The target is a HEAT repeat domain-containing protein from a marine sediment metagenome.

Target sequence: MAENKDVEGLIGVLIHNKNKHIVKRAIFALGEIKDKKAVEPLIEVGLKSGLITIRSAAIRALGDIGSNEAVKPLTMLMNDEKEKLNVREEISEVLGKIASEEVVTSLIAALG

Starting nanobody, numbered sequentially along its chain: EVQLVESGGGLVQAGGSLRLSCVASGITVKDHSLAWYRQPPGNERDWVATIWSKHLEYADSVKGRFTVSRDNAKNTLYLQMNSLEPEDTATYYCWDPNEDIWGQGTLVTVSS

The predicted pose of the binder on its target:
């Protein structure tokens, strides 16, 4: 119960707080909580930030959450020649992480 | 160059209505998160409302009275303000959190 309010509060910080340091810390926290409610706001707001530090934080948080919903947006950004090379390389690592966790999750479900 | 230009402010009696406009250039309002903030006289800027993706978020103080909308053809964000109270007196700003760009503001004065 309290954790759901924490997630919603952190999402609110991500979408409308004007202090970028606070936004970055909220993104980090969302990645640690791993609630899939954060995936859409991370994609639609975090990945679209004009600040490389916020985009990088969002990429990492999406990798930590591990949702397949992030695969297509991350792939599009990875292939965008206008995006910084180090950010594109980071996306490649994150996509690998999402793929690996999906395989493990599917195996656990099949064994259960 | 990204620019946001607010208009539609003015003097209105308590209980009245106003519609604010924010015309964007250099960005497409459809593809960006956009927010309304307000700065009451002598105070800090306070968040009012945000549109991101297809989602609308409102500060508790304005819920049910204010409505945000977009007109993608005119590249314009609107804030419809109903049931205005003297406490709504402020300079209202349009903000693009992705680019961290603010408009110059439009003054709303609500008289009792």
């Amino acid at each position: 119960m309290a954790e759901n309010k924490d997630v919603e509060g952190l999402i609110g910080v991500l979408i409308h707080n004007k202090n970028k340091h606070i936004v970055k810390r909220a993104i980090f926290a969302l990645g640690e909580i791993k609630d899939k409610k954060a995936v859409e706001p991370l994609i639609e707001v975090g990945l679209k930030s004009g600040l490389i530090t916020i985009r990088s934080a969002a990429i990492r948080a999406l990798g930590d959450i591990g949702s397949n919903e992030a695969v297509k947006p991350l792939t599009m950004l990875m292939n965008d020649e206008k995006e910084k090379l180090n950010v594109r390389e980071e996306i490649s690592e994150v996509l690998g992480k999402i793929a690996s966790e999906e395989v493990v999750t599917s195996l656990i479900a099949a064994l259960g | 160059e990204v620019q946001l230009v607010e208009s539609g402010g003015g003097l209105v009696q308590a209980g009245g209505s106003l519609r604010l406009s924010c015309v964007a250039s250099g960005i497409t309002v459809k593809d960006h998160s956009l927010a309304w903030y307000r700065q009451p006289p002598g105070n800090e800027r306070d968040w009012v409302a945000t549109i991101w993706s297809k989602h609308l978020e409102y500060a508790d103080s304005v819920k049910g009275r204010f409505t945000v909308s977009r007109d993608n053809a005119k590249n314009t964000l609107y804030l419809q303000m109903n049931s205005l109270e003297p406490e709504d007196t402020a300079t209202y700003y349009c903000w693009d959190p992705n680019e961290d760009i603010w408009g110059q503001g439009t003054l709303v004065t609500v008289s009792s």

All structures and binding effects described here are computed predictions rather than measurements.

## Mutant 1

Q: In the binder's CDR3, D100 rests against target K20. What does D100W do?

A: Computed binding is essentially unchanged, and the starting design remains the running best. W100 spreads across target K18, N19, K20, V23 and L51 and hydrogen-bonds to S49, while binder W95 loses touch with target N17. A broader contact surface is evidently not enough by itself.

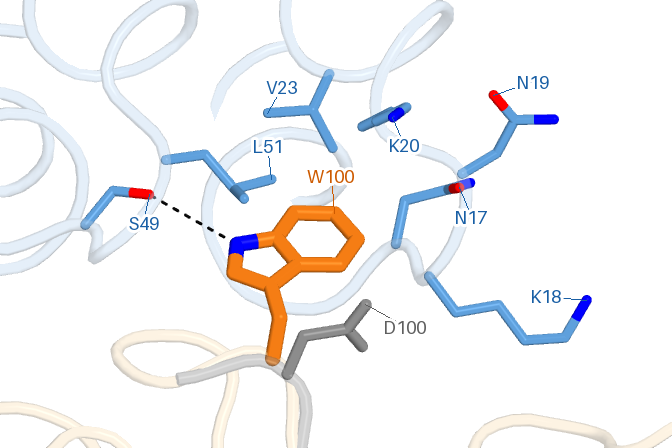
D100W, with the old side chain in gray, the new one in orange, and target residues including K18, K20 and L51 in blue. Dashes in these pictures mark polar contacts in a single prediction; the text follows the consensus of the predictions, so the two can differ.

## Mutant 2

Q: Binder D31 in CDR1 grazes target K48, and E57 in CDR2 has no consistent partner. How do D31S and E57W fare together?

A: They are predicted to impair binding severely. The mutant cannot be placed reliably on the target, so contacts offer no explanation.

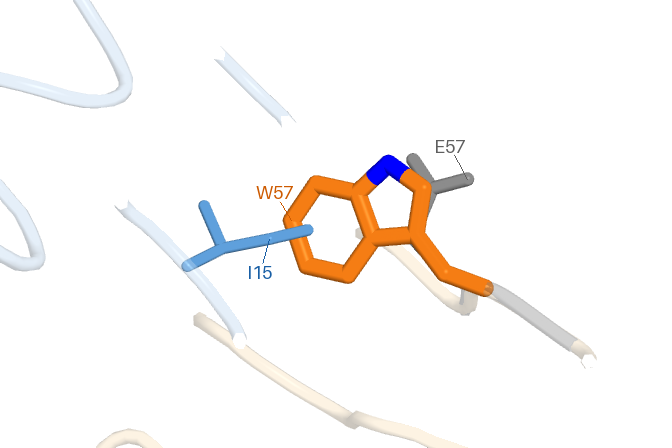
E57W near target I15, with the mutant overlaid on the earlier design's pose.

## Mutant 3

Q: Binder W52 in CDR2 lies against target I15, E40, P41, E44 and V45, while D31 brushes target K48. What follows from D31Y with W52R?

A: Computed binding goes down sharply, and no dependable arrangement emerges. Losing a broad aromatic face against the target's helices is a plausible cause, though D31Y may contribute.

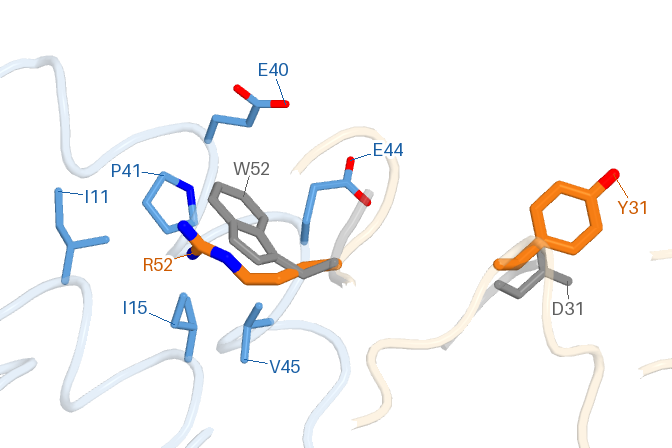
W52R and D31Y overlaid on the earlier design's pose, with target I15, E40, P41, E44 and V45.

## Mutant 4

Q: D100E keeps the binder's negative charge beside target K20 and adds a methylene group. What is the effect?

A: It is expected to hurt. The binder's position becomes uncertain, leaving the cost of this conservative mutation unexplained.

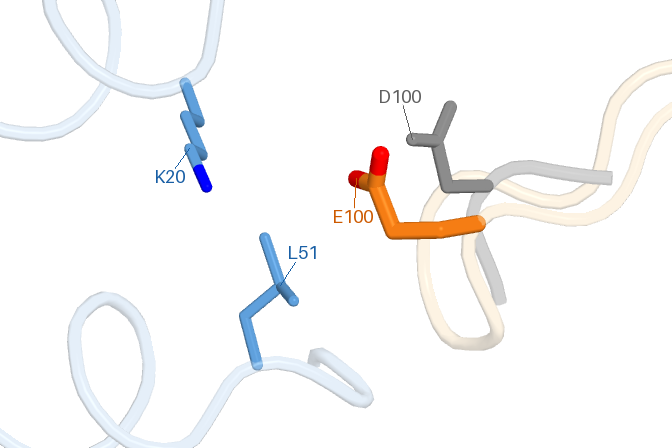
D100E with target K20 and L51.

## Mutant 5

Q: Binder N98 in CDR3 touches target K48, hydrogen-bonds to its backbone, and shares a backbone-to-backbone hydrogen bond with target G50. D100 meets target K20. What happens with N98M plus D100W?

A: The pair is predicted to boost binding greatly and becomes the running best. M98 keeps the G50 bond and settles against target V45 and K48, while W100 covers target K18, N19, K20, V23 and L51. Binder S33 and W95 gain hydrogen bonds to the backbones of target I15 and H16, respectively, and binder T50 reaches H16. Binder W52 and S53 leave target E44, and W52 also leaves V45.

Since D100W alone is neutral, N98M makes the difference, although it may need W100 alongside it. Flexible, nonpolar methionine probably suits V45 and the hydrocarbon stem of K48.

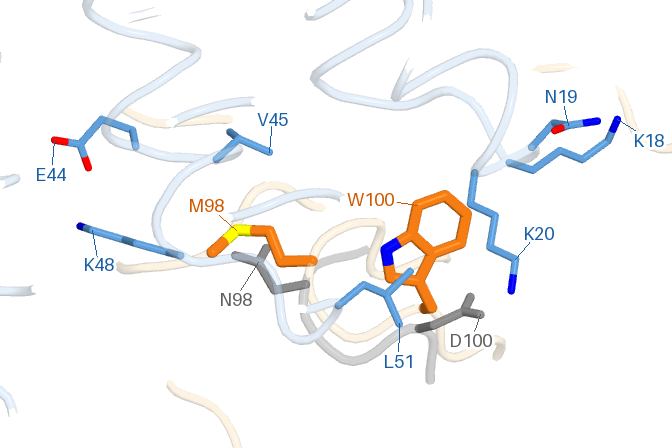
N98M and D100W with target K18, K20, V45, K48 and L51.

## Mutant 6

Q: Binder P97 in CDR3 now contacts target I15 and H16. How does P97D compare?

A: It is far inferior by the score, with no reliable binding geometry. A carboxylate may be costly to bury beside nonpolar I15.

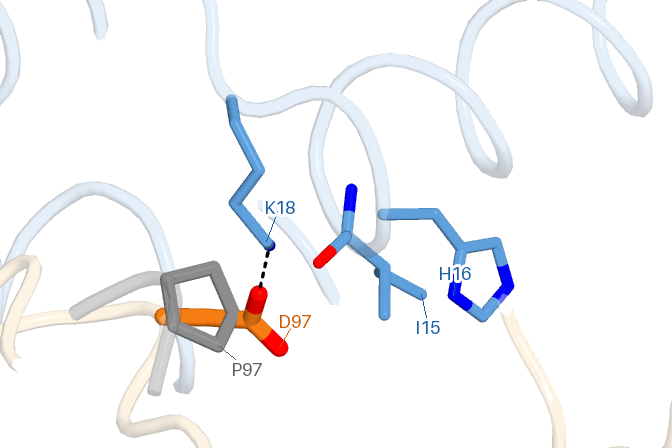
P97D with target I15, H16 and K18.

## Mutant 7

Q: Binder S33 in CDR1 hydrogen-bonds to the backbone of target I15, and S53 in CDR2 to target E40. What do S33R and S53Q do?

A: They are predicted to diminish binding greatly, and the model finds no convincing placement. Longer side chains may crowd the spaces the serines occupy, but the two effects cannot be separated.

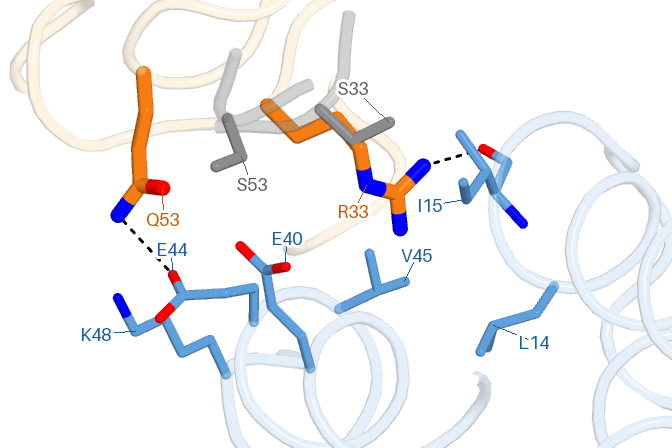
S33R and S53Q with target I15, E40, E44 and V45.

## Mutant 8

Q: S33A removes the binder hydroxyl that bonds to the backbone of target I15. How does computed binding respond?

A: It goes up, and S33A joins the running best. A33 lightly touches target I15 and V45. Binder W95 loses its hydrogen bond to target H16, and P97 its contact there. A small nonpolar group probably suits these neighbors better than a hydroxyl, whose hydrogen bond may not repay the cost of shedding water.

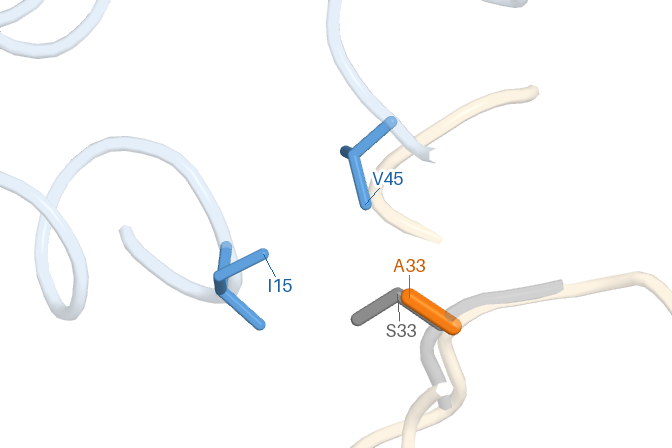
S33A with target I15 and V45.

## Mutant 9

Q: Binder A33 skims target I15 and V45, and M98 lies along target V45 and K48. What comes of A33I with M98S?

A: The combination is expected to hurt badly, and its geometry is unresolved. Isoleucine may be too bulky, serine may be too short and polar to replace methionine, or both.

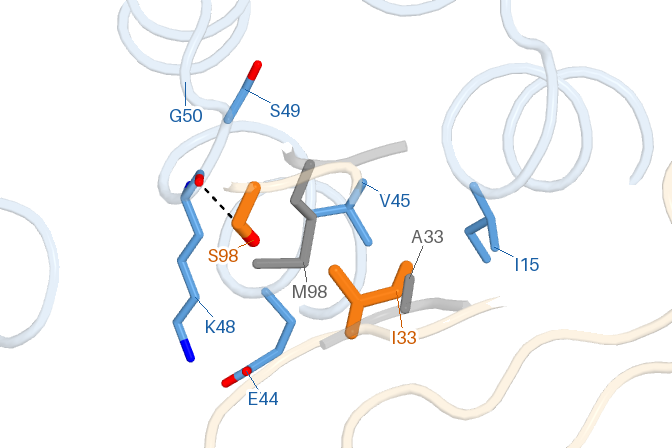
M98S and A33I with target I15, V45, K48 and G50.

## Mutant 10

Q: In the binder's CDR2, T50 touches target H16 and S53 hydrogen-bonds to target E40. What about T50V with S53G?

A: Computed binding holds about level, so neither mutation is kept. V50 contacts both target I15 and H16, while G53 has no lasting contact. Either the serine's bond matters little or the added packing offsets its loss.

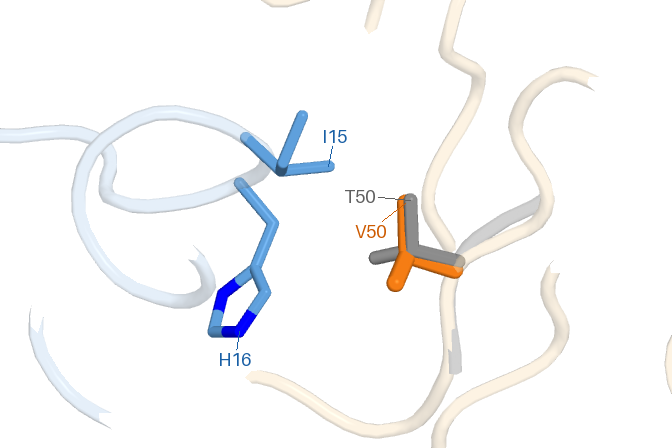
T50V with target I15 and H16.

## Mutant 11

Q: Binder P97 leans on target I15, and M98 on target V45 and K48. How do P97N and M98N perform?

A: They are predicted to impair binding. N97 hydrogen-bonds to the backbones of target L14 and I15, and N98 retains target K48 and G50 but loses V45. Binder A33 and T50 gain packing, while framework Y37 loses a hydrogen bond to target K18. The new polar bonds probably fail to make up for the nonpolar contacts given up.

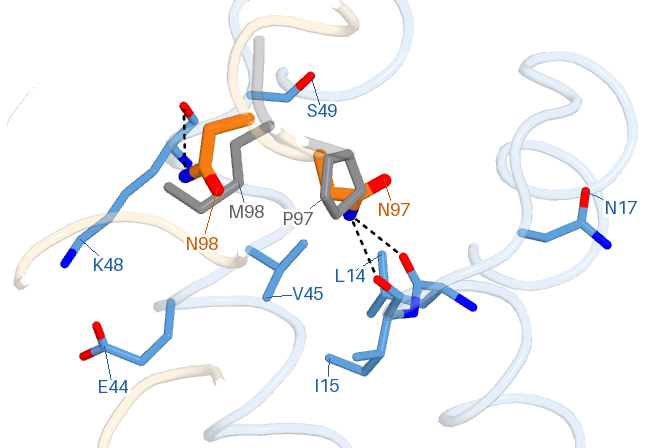
M98N and P97N with target L14, I15, V45 and K48.

## Mutant 12

Q: Binder S53 hydrogen-bonds to target E40, and P97 sits against target I15. What results from S53V with P97A?

A: This mutant is superior by the score, and both mutations enter the running best. V53 trades the E40 bond for contact with target E44, and A97 only grazes I15. Binder A33 now packs against target V45, and T50 against target I15. Closer nonpolar packing may explain the gain, but neither mutation is tested alone.

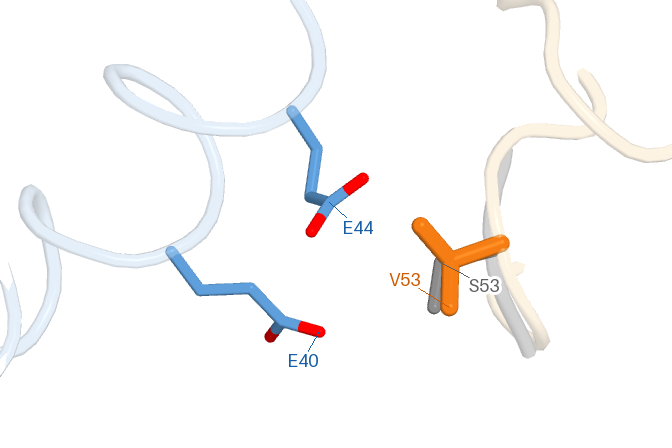
S53V with target E40 and E44.

## Mutant 13

Q: Binder T50 contacts target I15 and H16, whereas E99 in CDR3 has no regular partner. What do T50S and E99F change?

A: Predicted binding is much the same, and the running best stands. S50 makes only faint contact with I15 and H16, and F99 reaches target G50. The effects may cancel, or both may be small.

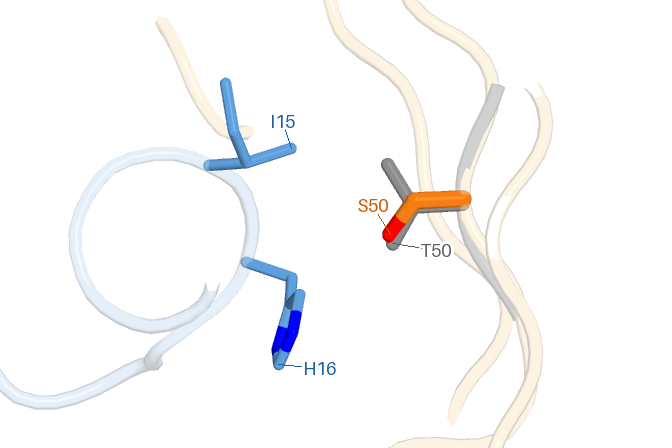
T50S with target I15 and H16.

## Mutant 14

Q: Binder M98 spans target V45 and K48, with its backbone bonded to target G50. How does M98Y fare?

A: Computed binding goes down. Y98 keeps K48 and G50 but exchanges V45 for target E44, hydrogen-bonding to its backbone. Binder A33 also loses V45, although W52 picks it up. The rigid ring probably fits beside V45 less well than methionine's pliable chain.

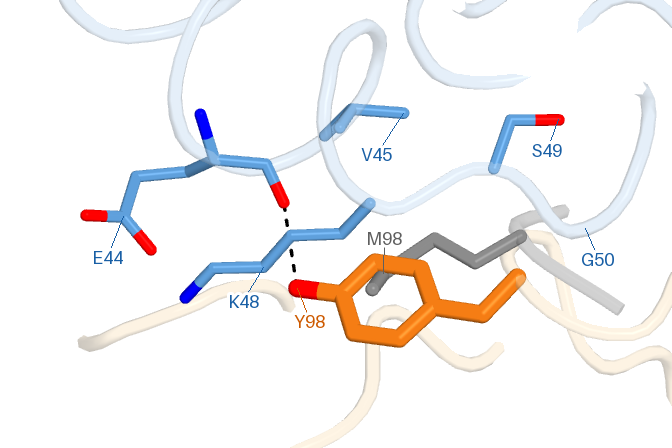
M98Y with target E44, V45, K48 and G50.

## Mutant 15

Q: Binder M98 meets target V45 and K48, and W100 covers target K18, N19, K20, V23 and L51. What is the effect of M98Q with W100P?

A: It is predicted to diminish binding steeply. Q98 preserves methionine's contacts, adding target S49 and a hydrogen bond to the K48 backbone, but P100 retains only L51. Losing tryptophan's coverage is a likely cause, though glutamine's polarity may also count.

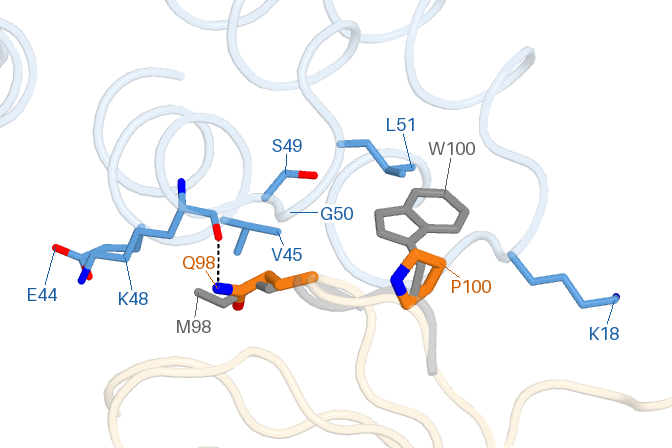
M98Q and W100P with target K18, V45, K48, S49 and L51.

## Mutant 16

Q: Binder A33 rests on target V45, and E99 makes no persistent contact. What happens with A33R and E99Y?

A: The mutant is far inferior by the score. R33 keeps V45 and hydrogen-bonds to the backbone of target I15, while Y99 touches target G50. Binder T50 and E57 gain hydrogen bonds to target H16, but T50 loses I15 and W52 loses target E40 and P41. Arginine may wedge CDR2 out of place, consistent with the other mutants that enlarge position 33, though each carries a second mutation.

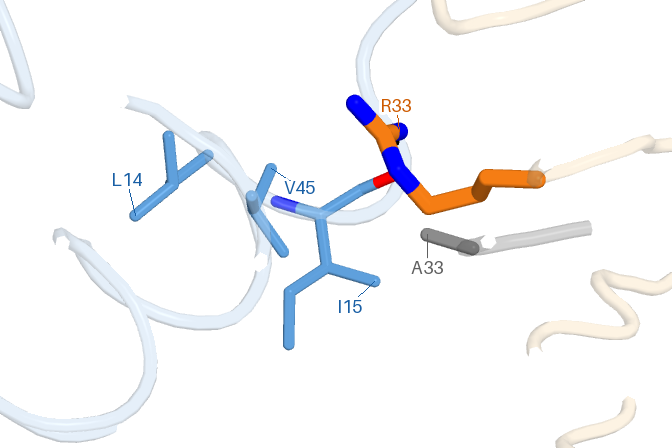
A33R with target L14, I15 and V45.

## Mutant 17

Q: Binder M98 engages target V45 and K48 and bonds to the backbone of target G50. What does M98P do?

A: Computed binding falls a long way. P98 keeps the G50 bond but loses both V45 and K48. This suggests that the backbone bond is insufficient and that side-chain packing supplies much of this position's value.

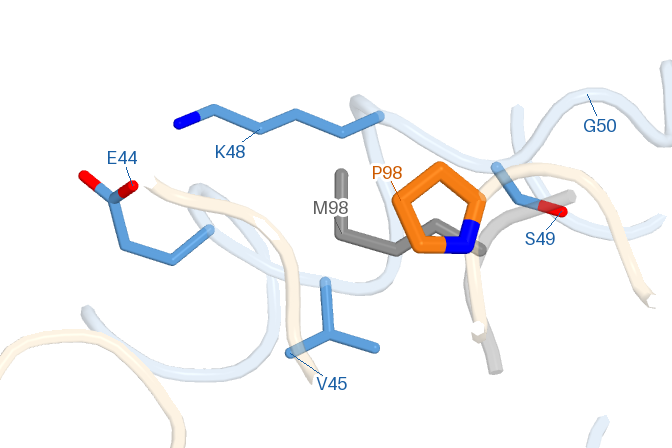
M98P with target V45, K48 and G50.

## Mutant 18

Q: Binder V53 lies against target E44, and A97 just reaches target I15. How do V53R and A97F compare?

A: They are expected to hurt substantially. R53 forms a salt bridge with target E40, and F97 contacts target I15, H16 and N17. Binder T50 and E57 gain hydrogen bonds, but W52 shifts from target I15 to V45, A33 loses V45, and T50 loses H16. The added bulk may disturb the surrounding fit by more than the new interactions repay.

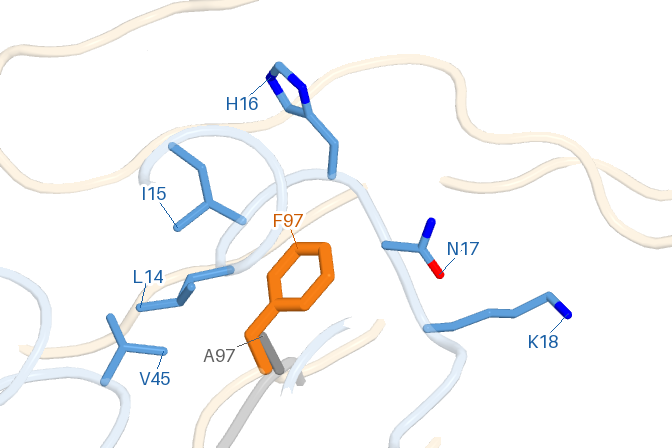
A97F with target I15, H16, N17 and V45.

## The overall best

Mutant 12 is the overall best, carrying S33A, S53V, P97A, N98M and D100W. It is predicted to bind far better than the start, with a confidently modelled interface.

Final sequence: EVQLVESGGGLVQAGGSLRLSCVASGITVKDHALAWYRQPPGNERDWVATIWVKHLEYADSVKGRFTVSRDNAKNTLYLQMNSLEPEDTATYYCWDAMEWIWGQGTLVTVSS

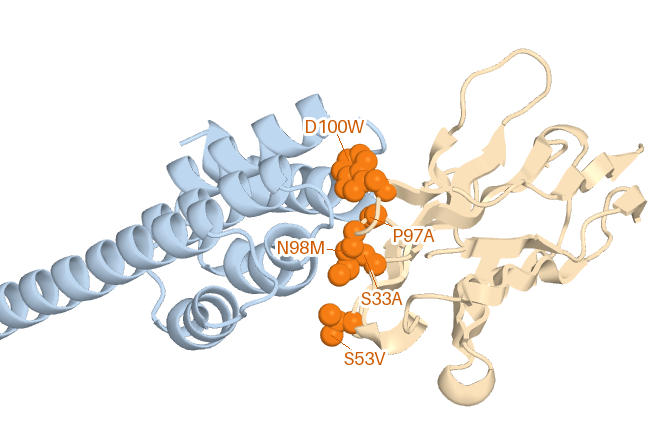
The whole final complex, with the target in pale blue, the binder in pale orange, and side chains that differ from the start as orange spheres.

The predictions favor a flexible, nonpolar side chain at binder position 98, against target V45 and K48, with methionine the best of those tried. Alongside it they favor keeping broad aromatic faces: W100 over target K18 to K20, V23 and L51, and W52 over target I15, E40, P41 and E44. Support for both comes from paired mutations. Binder Y37, W47, W95 and W102 surround target H16 and K18, and H55 bonds to target E40, but these positions go untested.

Near target I15, V45 and E44, the predictions favor compact nonpolar binder residues: alanine at 33 and, as a pair, alanine at 97 with valine at 53. Binder positions 50 and 99 appear more tolerant. The predictions argue against bulk at 33, bulk or charge at 97, and giving up snug nonpolar packing for extra hydrogen bonds or a salt bridge.